# Mutations in an antibody Fv designed against a YncE family protein

The target is a YncE family protein, possibly a single domain of it: MIFYNAALKHLYVAVGNPGVIDIFDTEKLECIETVTTEAGAHTLAFDPSQNKVYAFLPQSHRAAAFIDQN

The starting Fv, numbered sequentially along its heavy (H:) and light (L:) chains, is: VH: QVQLQESGGGLVQPRGSLKLSCAASGFTFRYFEMNWVRQAPGKGLEWVARIANIAHGGATYYADSVRDRFTISRDDSQSMLYLQMNNLKTEDTGIYYCVRSLIFFLFAYWGQGTTLTVSS VL: DIQLTQSPSSLAVSAGEKVTMNCKSSQNLYNEDFGRNLLAWYRQKPGQSPKLLIYWANKRYSGVPDRFTGSGSGTDFTLTISSVQAEDLAVYYCKQDTTSTTFGGGTKLEIK

Co-folded model of the target and the binder:
Amino acid sequence: MIFYNAALKHLYVAVGNPGVIDIFDTEKLECIETVTTEAGAHTLAFDPSQNKVYAFLPQSHRAAAFIDQN
Amino acid sequence: QVQLQESGGGLVQPRGSLKLSCAASGFTFRYFEMNWVRQAPGKGLEWVARIANIAHGGATYYADSVRDRFTISRDDSQSMLYLQMNNLKTEDTGIYYCVRSLIFFLFAYWGQGTTLTVSS
Amino acid sequence: DIQLTQSPSSLAVSAGEKVTMNCKSSQNLYNEDFGRNLLAWYRQKPGQSPKLLIYWANKRYSGVPDRFTGSGSGTDFTLTISSVQAEDLAVYYCKQDTTSTTFGGGTKLEIK
Repeated sequence: MIFYNAALKHLYVAVGNPGVIDIFDTEKLECIETVTTEAGAHTLAFDPSQNKVYAFLPQSHRAAAFIDQN
Repeated sequence: QVQLQESGGGLVQPRGSLKLSCAASGFTFRYFEMNWVRQAPGKGLEWVARIANIAHGGATYYADSVRDRFTISRDDSQSMLYLQMNNLKTEDTGIYYCVRSLIFFLFAYWGQGTTLTVSS
Repeated sequence: DIQLTQSPSSLAVSAGEKVTMNCKSSQNLYNEDFGRNLLAWYRQKPGQSPKLLIYWANKRYSGVPDRFTGSGSGTDFTLTISSVQAEDLAVYYCKQDTTSTTFGGGTKLEIK
């Protein structure tokens, strides 16, 4: 699953194997951060008011969150 | 400065084997997805293989034309990319480029290539 | 598998002329979640490695002159060179930027 944050020009890519979220800077064309999640975690939600990314953790039955910074 | 230097090309008989190397410098190698792309003499470009970075478990992907004959690998401690080529065919002849991907497989950084010739 | 068909296969023009070349995809390359067409253009000068020119159908890569313009969407894409120069003698390839990678067959540009 992918999600584009137009305000920061960042692209979030959830990769269920091995269980990460990549944060790409779409102007530099680079991965600027890789956030560890869980194997099988490929669902994202986004709150634009805080630049907050939610990942659903299917093994833990929880949601994790982080705030993206410029 | 990003630099990619291929080596190990040469002349090989059909059904032979050869291993290509690519030495990388100017970036933190383990963070980047790497590719091999080839070009037959007077022909177009063909993607051959891809290997993911350490954060993605080094997963490998192959073109159908080379699957089961070629093996892409990496040594992150030495910043080296490899392509082991077995059961070579004359249609494998060409220039082989080492390529670092950007986002969504954009191929911005290419080596100068190394030449493989498969001939009797 | 996504197939890319480039046309024409070759062409020759005089310096200063406008050149248009086409790339057709067997599948829609627009990604709705990203809002971009995942199509790139590469230039390969004689004896050199390919260089990235255009990405996401219409974005010029760093250092690419303004005379190069990418356009199109979905399945039909165009590379335009507004005033061809002698150094533009090359083969031009389109490439789709998905999980598998496919190049078009190339368009060879010659300068008369």

All structures and changes in binding described here come from computation, not from measurement.

## H:Leu102Thr/H:Ile103Val/L:Tyr55Phe

The variant H:Leu102Thr/H:Ile103Val/L:Tyr55Phe ranks far lower than the starting design, which remains the current lead. All three original residues rest against target Leu29: H:Leu102 and H:Ile103 from CDR-H3, and L:Tyr55 from the framework. H:Ile103 also meets target Phe24. The variant cannot be placed reliably on the target. Shortening two aliphatic side chains may loosen a hydrophobic cluster, but the mutations' effects cannot be separated.

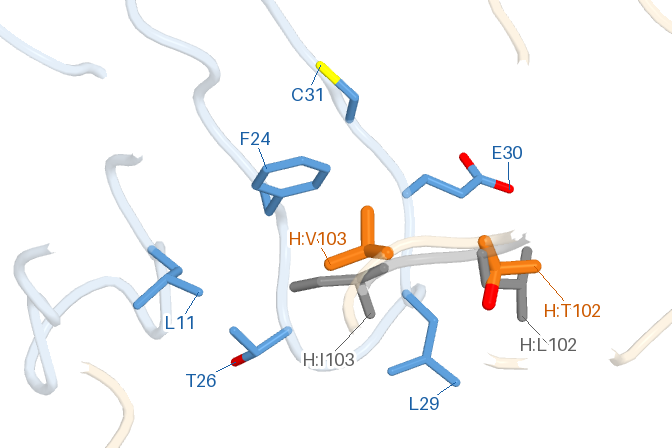
H:Leu102Thr and H:Ile103Val are overlaid on the earlier pose near target Phe24 and Leu29, with old side chains gray, new ones orange and target residues blue. These views use one predicted model apiece and draw its polar contacts as dashes; the text follows the consensus of the predictions, so the two can differ.

## H:Leu102Ser

On its own, H:Leu102Ser is predicted to weaken binding greatly and is not kept. Leucine offers a nonpolar surface to target Leu29, whereas serine is small and polar, and no dependable binding geometry emerges. As with threonine, the likely problem is lost hydrophobic coverage of target Leu29.

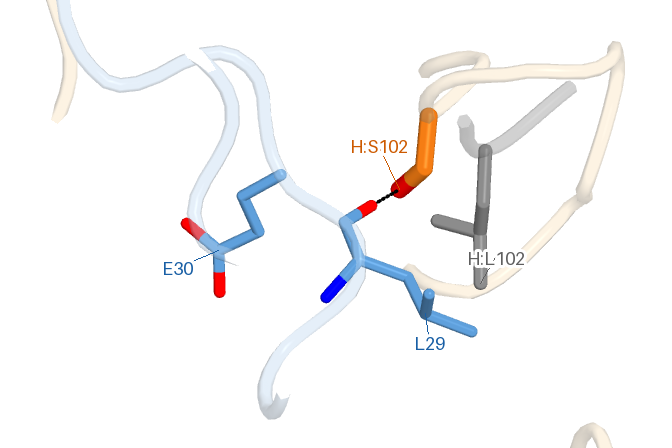
H:Leu102Ser is shown beside target Leu29 and Glu30.

## H:Ile103Phe/L:Arg36Phe/L:Tyr55Ser

H:Ile103Phe/L:Arg36Phe/L:Tyr55Ser ranks much worse than the current lead and is dropped. It alters two partners of target Leu29, enlarging one and removing the ring of the other, and replaces a CDR-L1 arginine that only grazes target Tyr4. The modelled placement is uncertain, so crowding and lost packing are both possible causes.

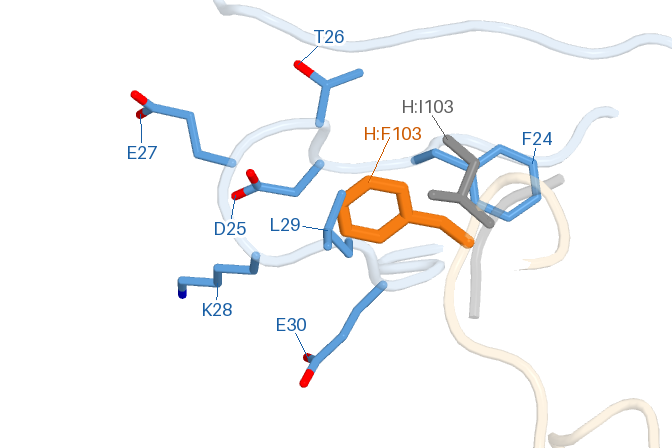
H:Ile103Phe is superimposed on the earlier pose near target Phe24, Leu29 and Glu30.

## H:Phe104Leu

With H:Phe104Leu, the design ranks higher and becomes the current lead. The CDR-H3 phenylalanine contacts target Ile2 and Leu11, while leucine keeps only the latter. Elsewhere, H:His56 settles against target Asp22, and H:Leu106 loses its contact with target Leu29. A smaller side chain that is still substantially hydrophobic may seat the loop more comfortably, although the contacts alone do not establish this.

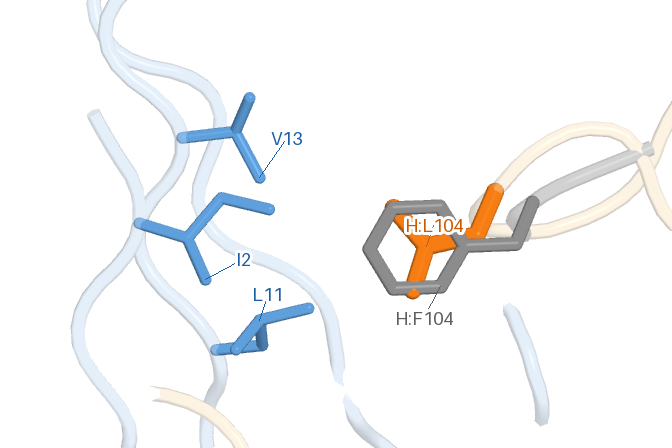
H:Phe104Leu is shown with target Ile2, Leu11 and Val13.

## H:His56Trp/L:Asp33Tyr/L:Trp56Ser

The combination H:His56Trp/L:Asp33Tyr/L:Trp56Ser is predicted to destabilize the complex severely, and the current lead stands. In CDR-H2, H:His56 lies against target Val15, Val20 and Asp22 and hydrogen bonds to that aspartate. In CDR-L1, L:Asp33 touches target Ile2 and forms a backbone-to-backbone hydrogen bond with target Tyr4. In CDR-L2, L:Trp56 covers target Thr26 and Leu29. With all these sites changed and no trustworthy model of the complex, no single mutation can be blamed.

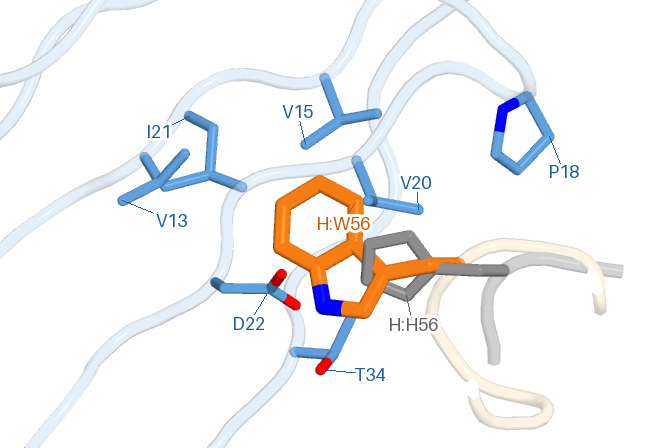
H:His56Trp is overlaid on the earlier pose near target Val15, Val20 and Asp22.

## H:Tyr31His/L:Asp33Gly

H:Tyr31His/L:Asp33Gly ranks better and takes over as the current lead. Neither tyrosine nor histidine at H:31, in CDR-H1, engages the target consistently. L:Gly33 gives up the contact with target Ile2 but preserves the backbone hydrogen bond to target Tyr4, which needs no side chain. Removing a charge beside nonpolar target Ile2, or freeing the backbone, may help, but neither mutation is tested alone.

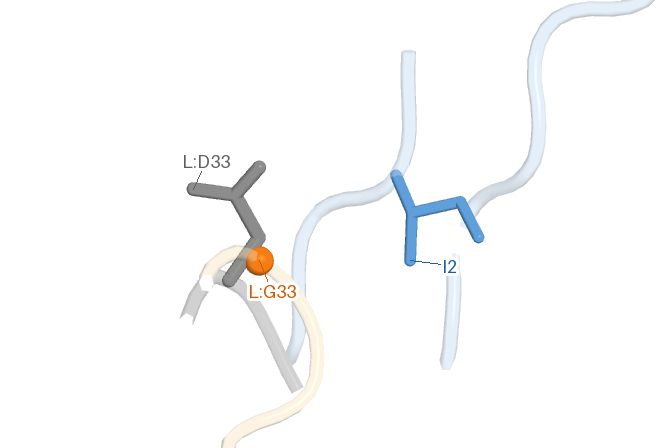
L:Asp33Gly is shown next to target Ile2.

## H:Leu102Phe/H:Leu104Phe

H:Leu102Phe/H:Leu104Phe is expected to be a much weaker binder than the current lead and is discarded. H:Phe102 reaches target Phe24 and Glu30 as well as Leu29, and the restored H:Phe104 regains target Ile2 while keeping Leu11. Between them, H:Ile103 loses target Leu29 and picks up Leu11. The rings may push this isoleucine out of place, so wider contact need not mean better fit. Because the variant also reverses an earlier gain, the cost of H:Phe102 itself is unclear.

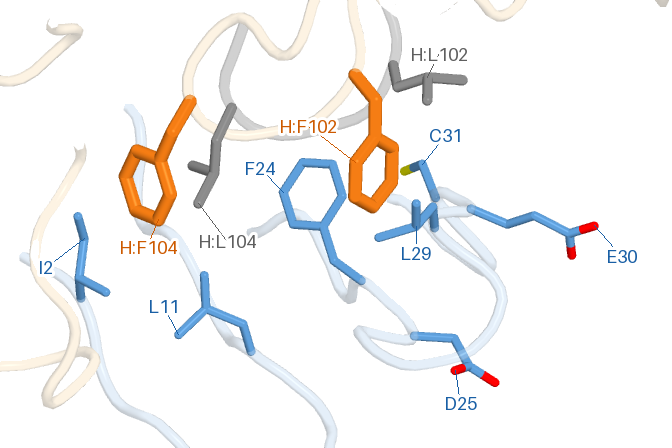
H:Leu102Phe and H:Leu104Phe are shown among target Ile2, Leu11, Phe24, Leu29 and Glu30.

## L:Gly33Leu/L:Arg36Glu/L:Tyr61Arg

The current lead is retained over L:Gly33Leu/L:Arg36Glu/L:Tyr61Arg, which ranks far lower. The mutations add bulk at the backbone hydrogen bond to target Tyr4, reverse a charge near that tyrosine, and replace a CDR-L2 ring against target Leu29 with a charged group. Any of these could disturb the interface, and the prediction settles on no clear arrangement that would distinguish them.

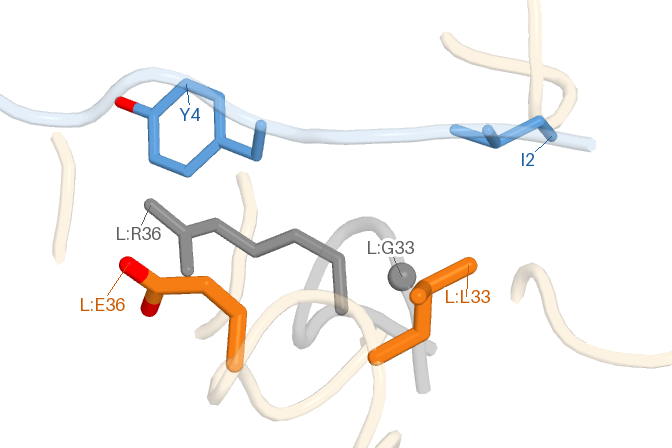
L:Gly33Leu and L:Arg36Glu are shown with target Ile2 and Tyr4.

## H:Ala55Lys/H:Gly57Arg/L:Lys59Asn

H:Ala55Lys/H:Gly57Arg/L:Lys59Asn is predicted to strengthen binding and is carried forward as the current lead. In CDR-H2, H:Lys55 maintains the alanine's contact with target Thr34. H:Arg57 lies against target Pro18, which glycine only brushes, and H:His56 now reaches that proline too. Position L:59, in CDR-L2, has no persistent contact before or after. Better coverage of target Pro18 is a plausible explanation, since long basic side chains also supply aliphatic surface, but the gain belongs to the set.

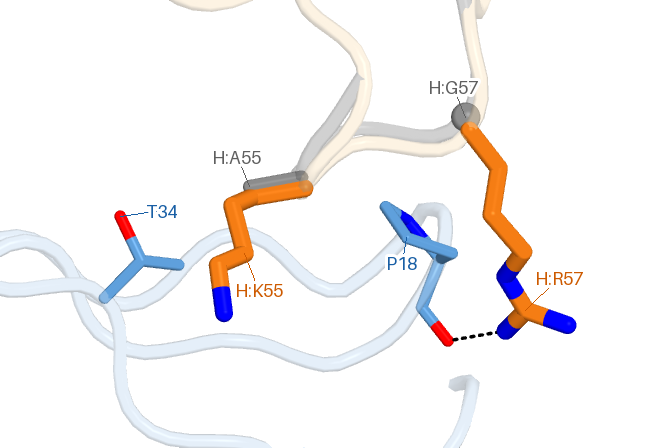
H:Ala55Lys and H:Gly57Arg are shown with target Pro18 and Thr34.

## L:Asn31Glu/L:Asn58Ser

L:Asn31Glu/L:Asn58Ser ranks about level with the current lead and is not adopted. The longer glutamate in CDR-L1 turns a glancing touch on target Ile2 into firmer contact, while L:58 in CDR-L2 has no regular target partner either way. A charged side chain may gain little from meeting an isoleucine.

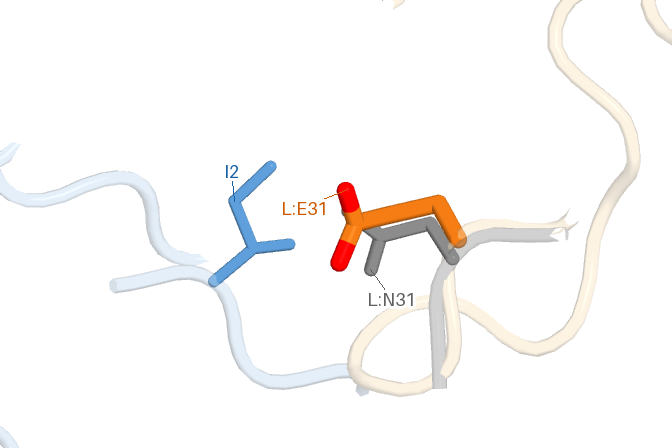
L:Asn31Glu is shown beside target Ile2.

## H:Ser101Asp/L:Asn31Glu/L:Ser100Leu

For H:Ser101Asp/L:Asn31Glu/L:Ser100Leu, predicted binding is essentially unchanged, so the current lead stays. L:Glu31 again meets target Ile2, and neither H:101 in CDR-H3 nor L:100 in CDR-L3 holds a lasting contact before or after. H:Leu104 gains target Phe24 while H:His56 loses target Pro18, shifts that may offset each other or simply matter little.

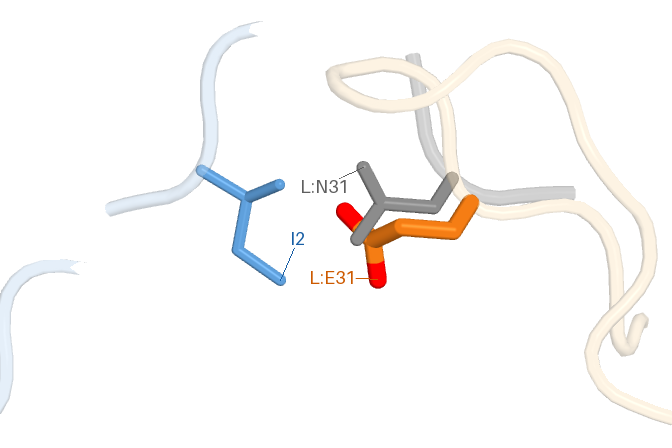
L:Asn31Glu is drawn with target Ile2.

## H:Phe32Tyr/L:Asn31Glu/L:Asn58Ser

H:Phe32Tyr/L:Asn31Glu/L:Asn58Ser ranks about the same as the current lead and is set aside. The light-chain mutations behave as before. In CDR-H1, H:Tyr32 hydrogen bonds to target Glu30, whereas the phenylalanine has no stable contact. The new bond brings no evident benefit, perhaps because it merely replaces bonds to water.

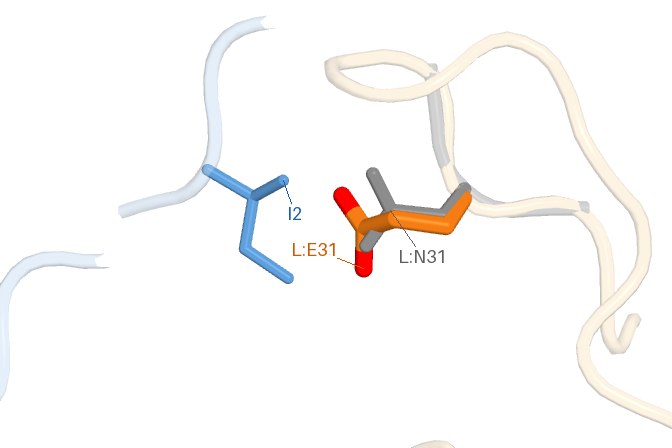
L:Asn31Glu appears alongside target Ile2.

## H:Ile103Asp

The single mutation H:Ile103Asp is predicted to destabilize the complex sharply and is rejected. In the current lead, the isoleucine sits against target Phe24, Leu29 and Glu30; with aspartate, the Fv has no well-defined position on the target. A carboxylate would be costly to bury on this hydrophobic patch and could repel target Glu30. The earlier valine and phenylalanine variants, though confounded by other mutations, suggest that shape may matter too.

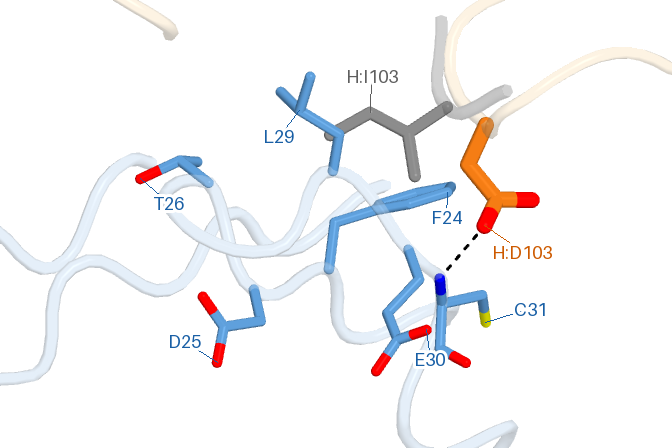
H:Ile103Asp is shown among target Phe24, Leu29 and Glu30.

## L:Asn31Glu/L:Ser100Leu

L:Asn31Glu/L:Ser100Leu leaves the ranking practically unmoved, and the current lead is kept. L:Glu31 contacts target Ile2, L:Leu100 finds no consistent partner, and H:Leu104 again reaches target Phe24. This time H:His56 keeps target Pro18, so the added contacts seem to be worth little even without an offsetting loss.

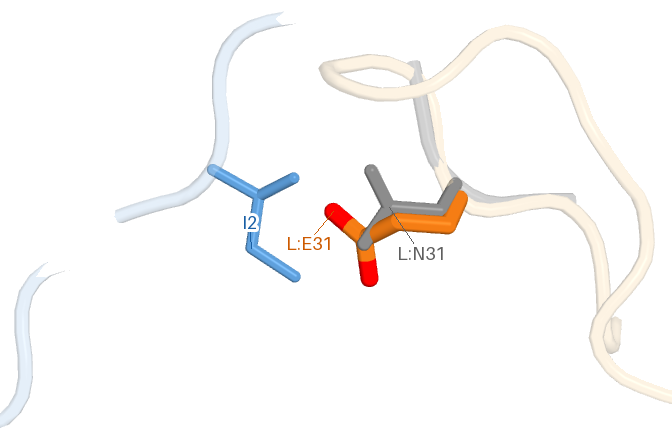
The L:Asn31Glu site is shown with target Ile2.

## H:His56Asn

H:His56Asn is expected to be a weaker binder and does not replace the current lead. Asparagine preserves the hydrogen bond to target Asp22 and the contact with target Pro18, but loses target Val15 and Val20. The hydrogen bond alone therefore appears insufficient: histidine probably suits this site because its compact ring also covers the valines.

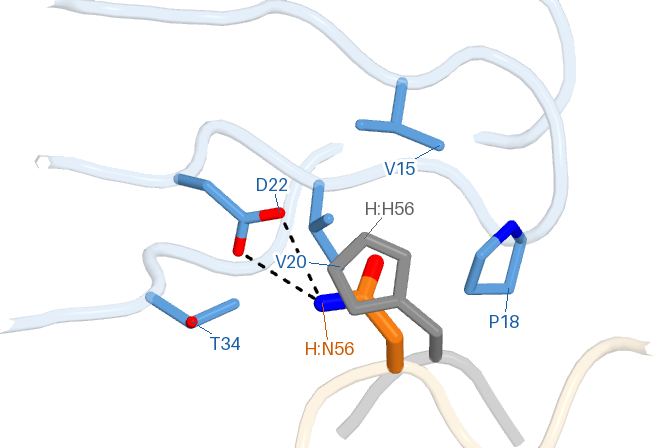
H:His56Asn is shown with target Val15, Pro18, Val20 and Asp22.

## H:Phe32Tyr/L:Asn31Glu/L:Asp97Asn

H:Phe32Tyr/L:Asn31Glu/L:Asp97Asn ranks on a par with the current lead and is not taken forward. The contacts of L:Glu31 with target Ile2 and of H:Leu104 with target Phe24 recur, and L:97 in CDR-L3 remains without a steady partner. H:Tyr32 does not repeat its hydrogen bond to target Glu30, suggesting that the bond is marginal.

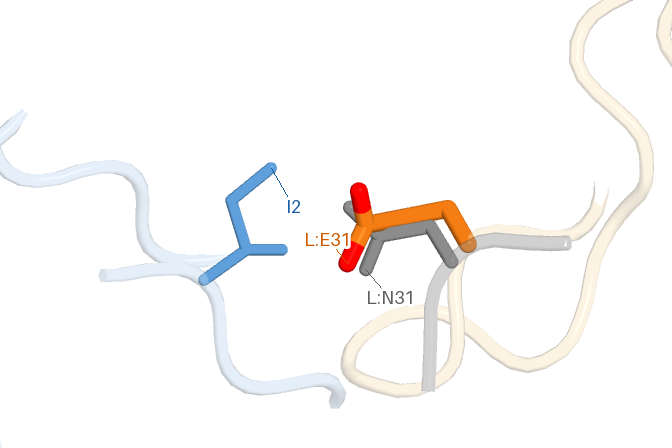
L:Asn31Glu is displayed next to target Ile2.

## H:Leu104Ala

H:Leu104Ala ranks far worse, leaving the current lead in place. Alanine loses the leucine's contact with target Leu11 and only skims target Phe24, probably leaving hydrophobic space unfilled. Since leucine also outranks phenylalanine here, the site appears to prefer a nonpolar side chain of intermediate size.

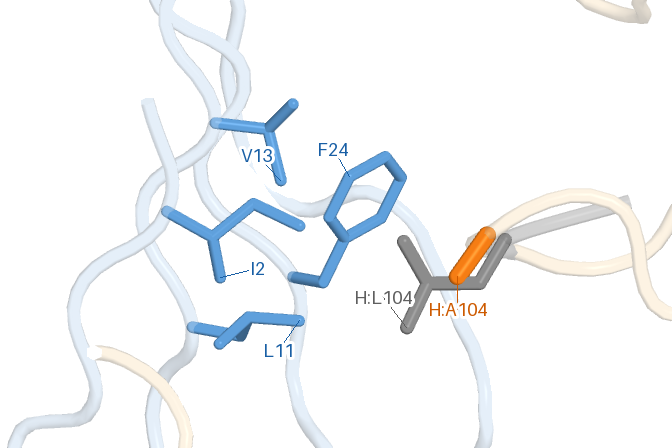
H:Leu104Ala is shown with target Ile2, Leu11, Val13 and Phe24.

## The final design and what the target favors

The best design overall carries H:Tyr31His/H:Ala55Lys/H:Gly57Arg/H:Phe104Leu/L:Asp33Gly/L:Lys59Asn. It ranks far higher than the starting Fv, and its interface is predicted with confidence.

Its sequence is: VH: QVQLQESGGGLVQPRGSLKLSCAASGFTFRHFEMNWVRQAPGKGLEWVARIANIKHRGATYYADSVRDRFTISRDDSQSMLYLQMNNLKTEDTGIYYCVRSLILFLFAYWGQGTTLTVSS VL: DIQLTQSPSSLAVSAGEKVTMNCKSSQNLYNEGFGRNLLAWYRQKPGQSPKLLIYWANNRYSGVPDRFTGSGSGTDFTLTISSVQAEDLAVYYCKQDTTSTTFGGGTKLEIK

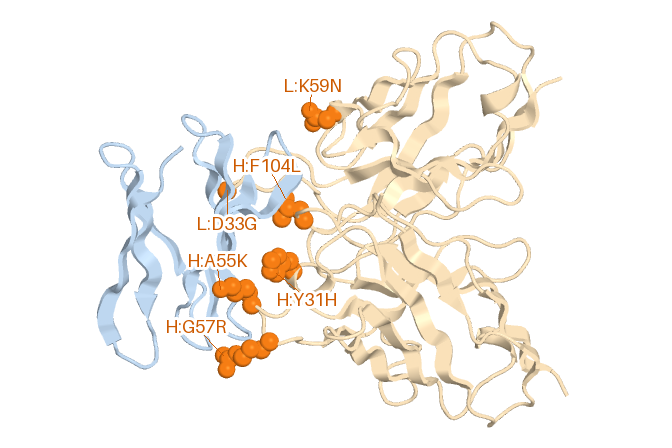
The whole final complex is shown with the target pale blue, the binder pale orange and side chains that differ from the start as orange spheres.

The predictions favor a closely fitted hydrophobic core on the target strands bearing Leu11, Phe24 and Leu29. CDR-H3 supplies it through H:Leu102, H:Ile103 and H:Leu104, all medium-sized aliphatic residues. Aromatic L:Tyr55, L:Trp56 and L:Tyr61 also surround target Leu29. Every variant that alters one of these rings ranks far lower, though always with other mutations present. L:Phe34, never mutated, spans target Tyr4, Leu11 and Thr26.

In CDR-H2, the predictions favor histidine at H:56, which combines a hydrogen bond to target Asp22 with nonpolar contact to target Val15, Pro18 and Val20. The flanking H:Lys55 and H:Arg57, against target Thr34 and Pro18, are supported only as part of a combination. The same holds for L:Gly33, which keeps the backbone hydrogen bond to target Tyr4.

The predictions argue against small or polar residues in the CDR-H3 core, a negative charge at H:103, and loss of the ring at H:56. Added aromatic bulk in CDR-H3 also fares poorly in the variants tried. Extra contacts to target Ile2 from L:31, or to target Glu30 from H:32, bring no predicted gain.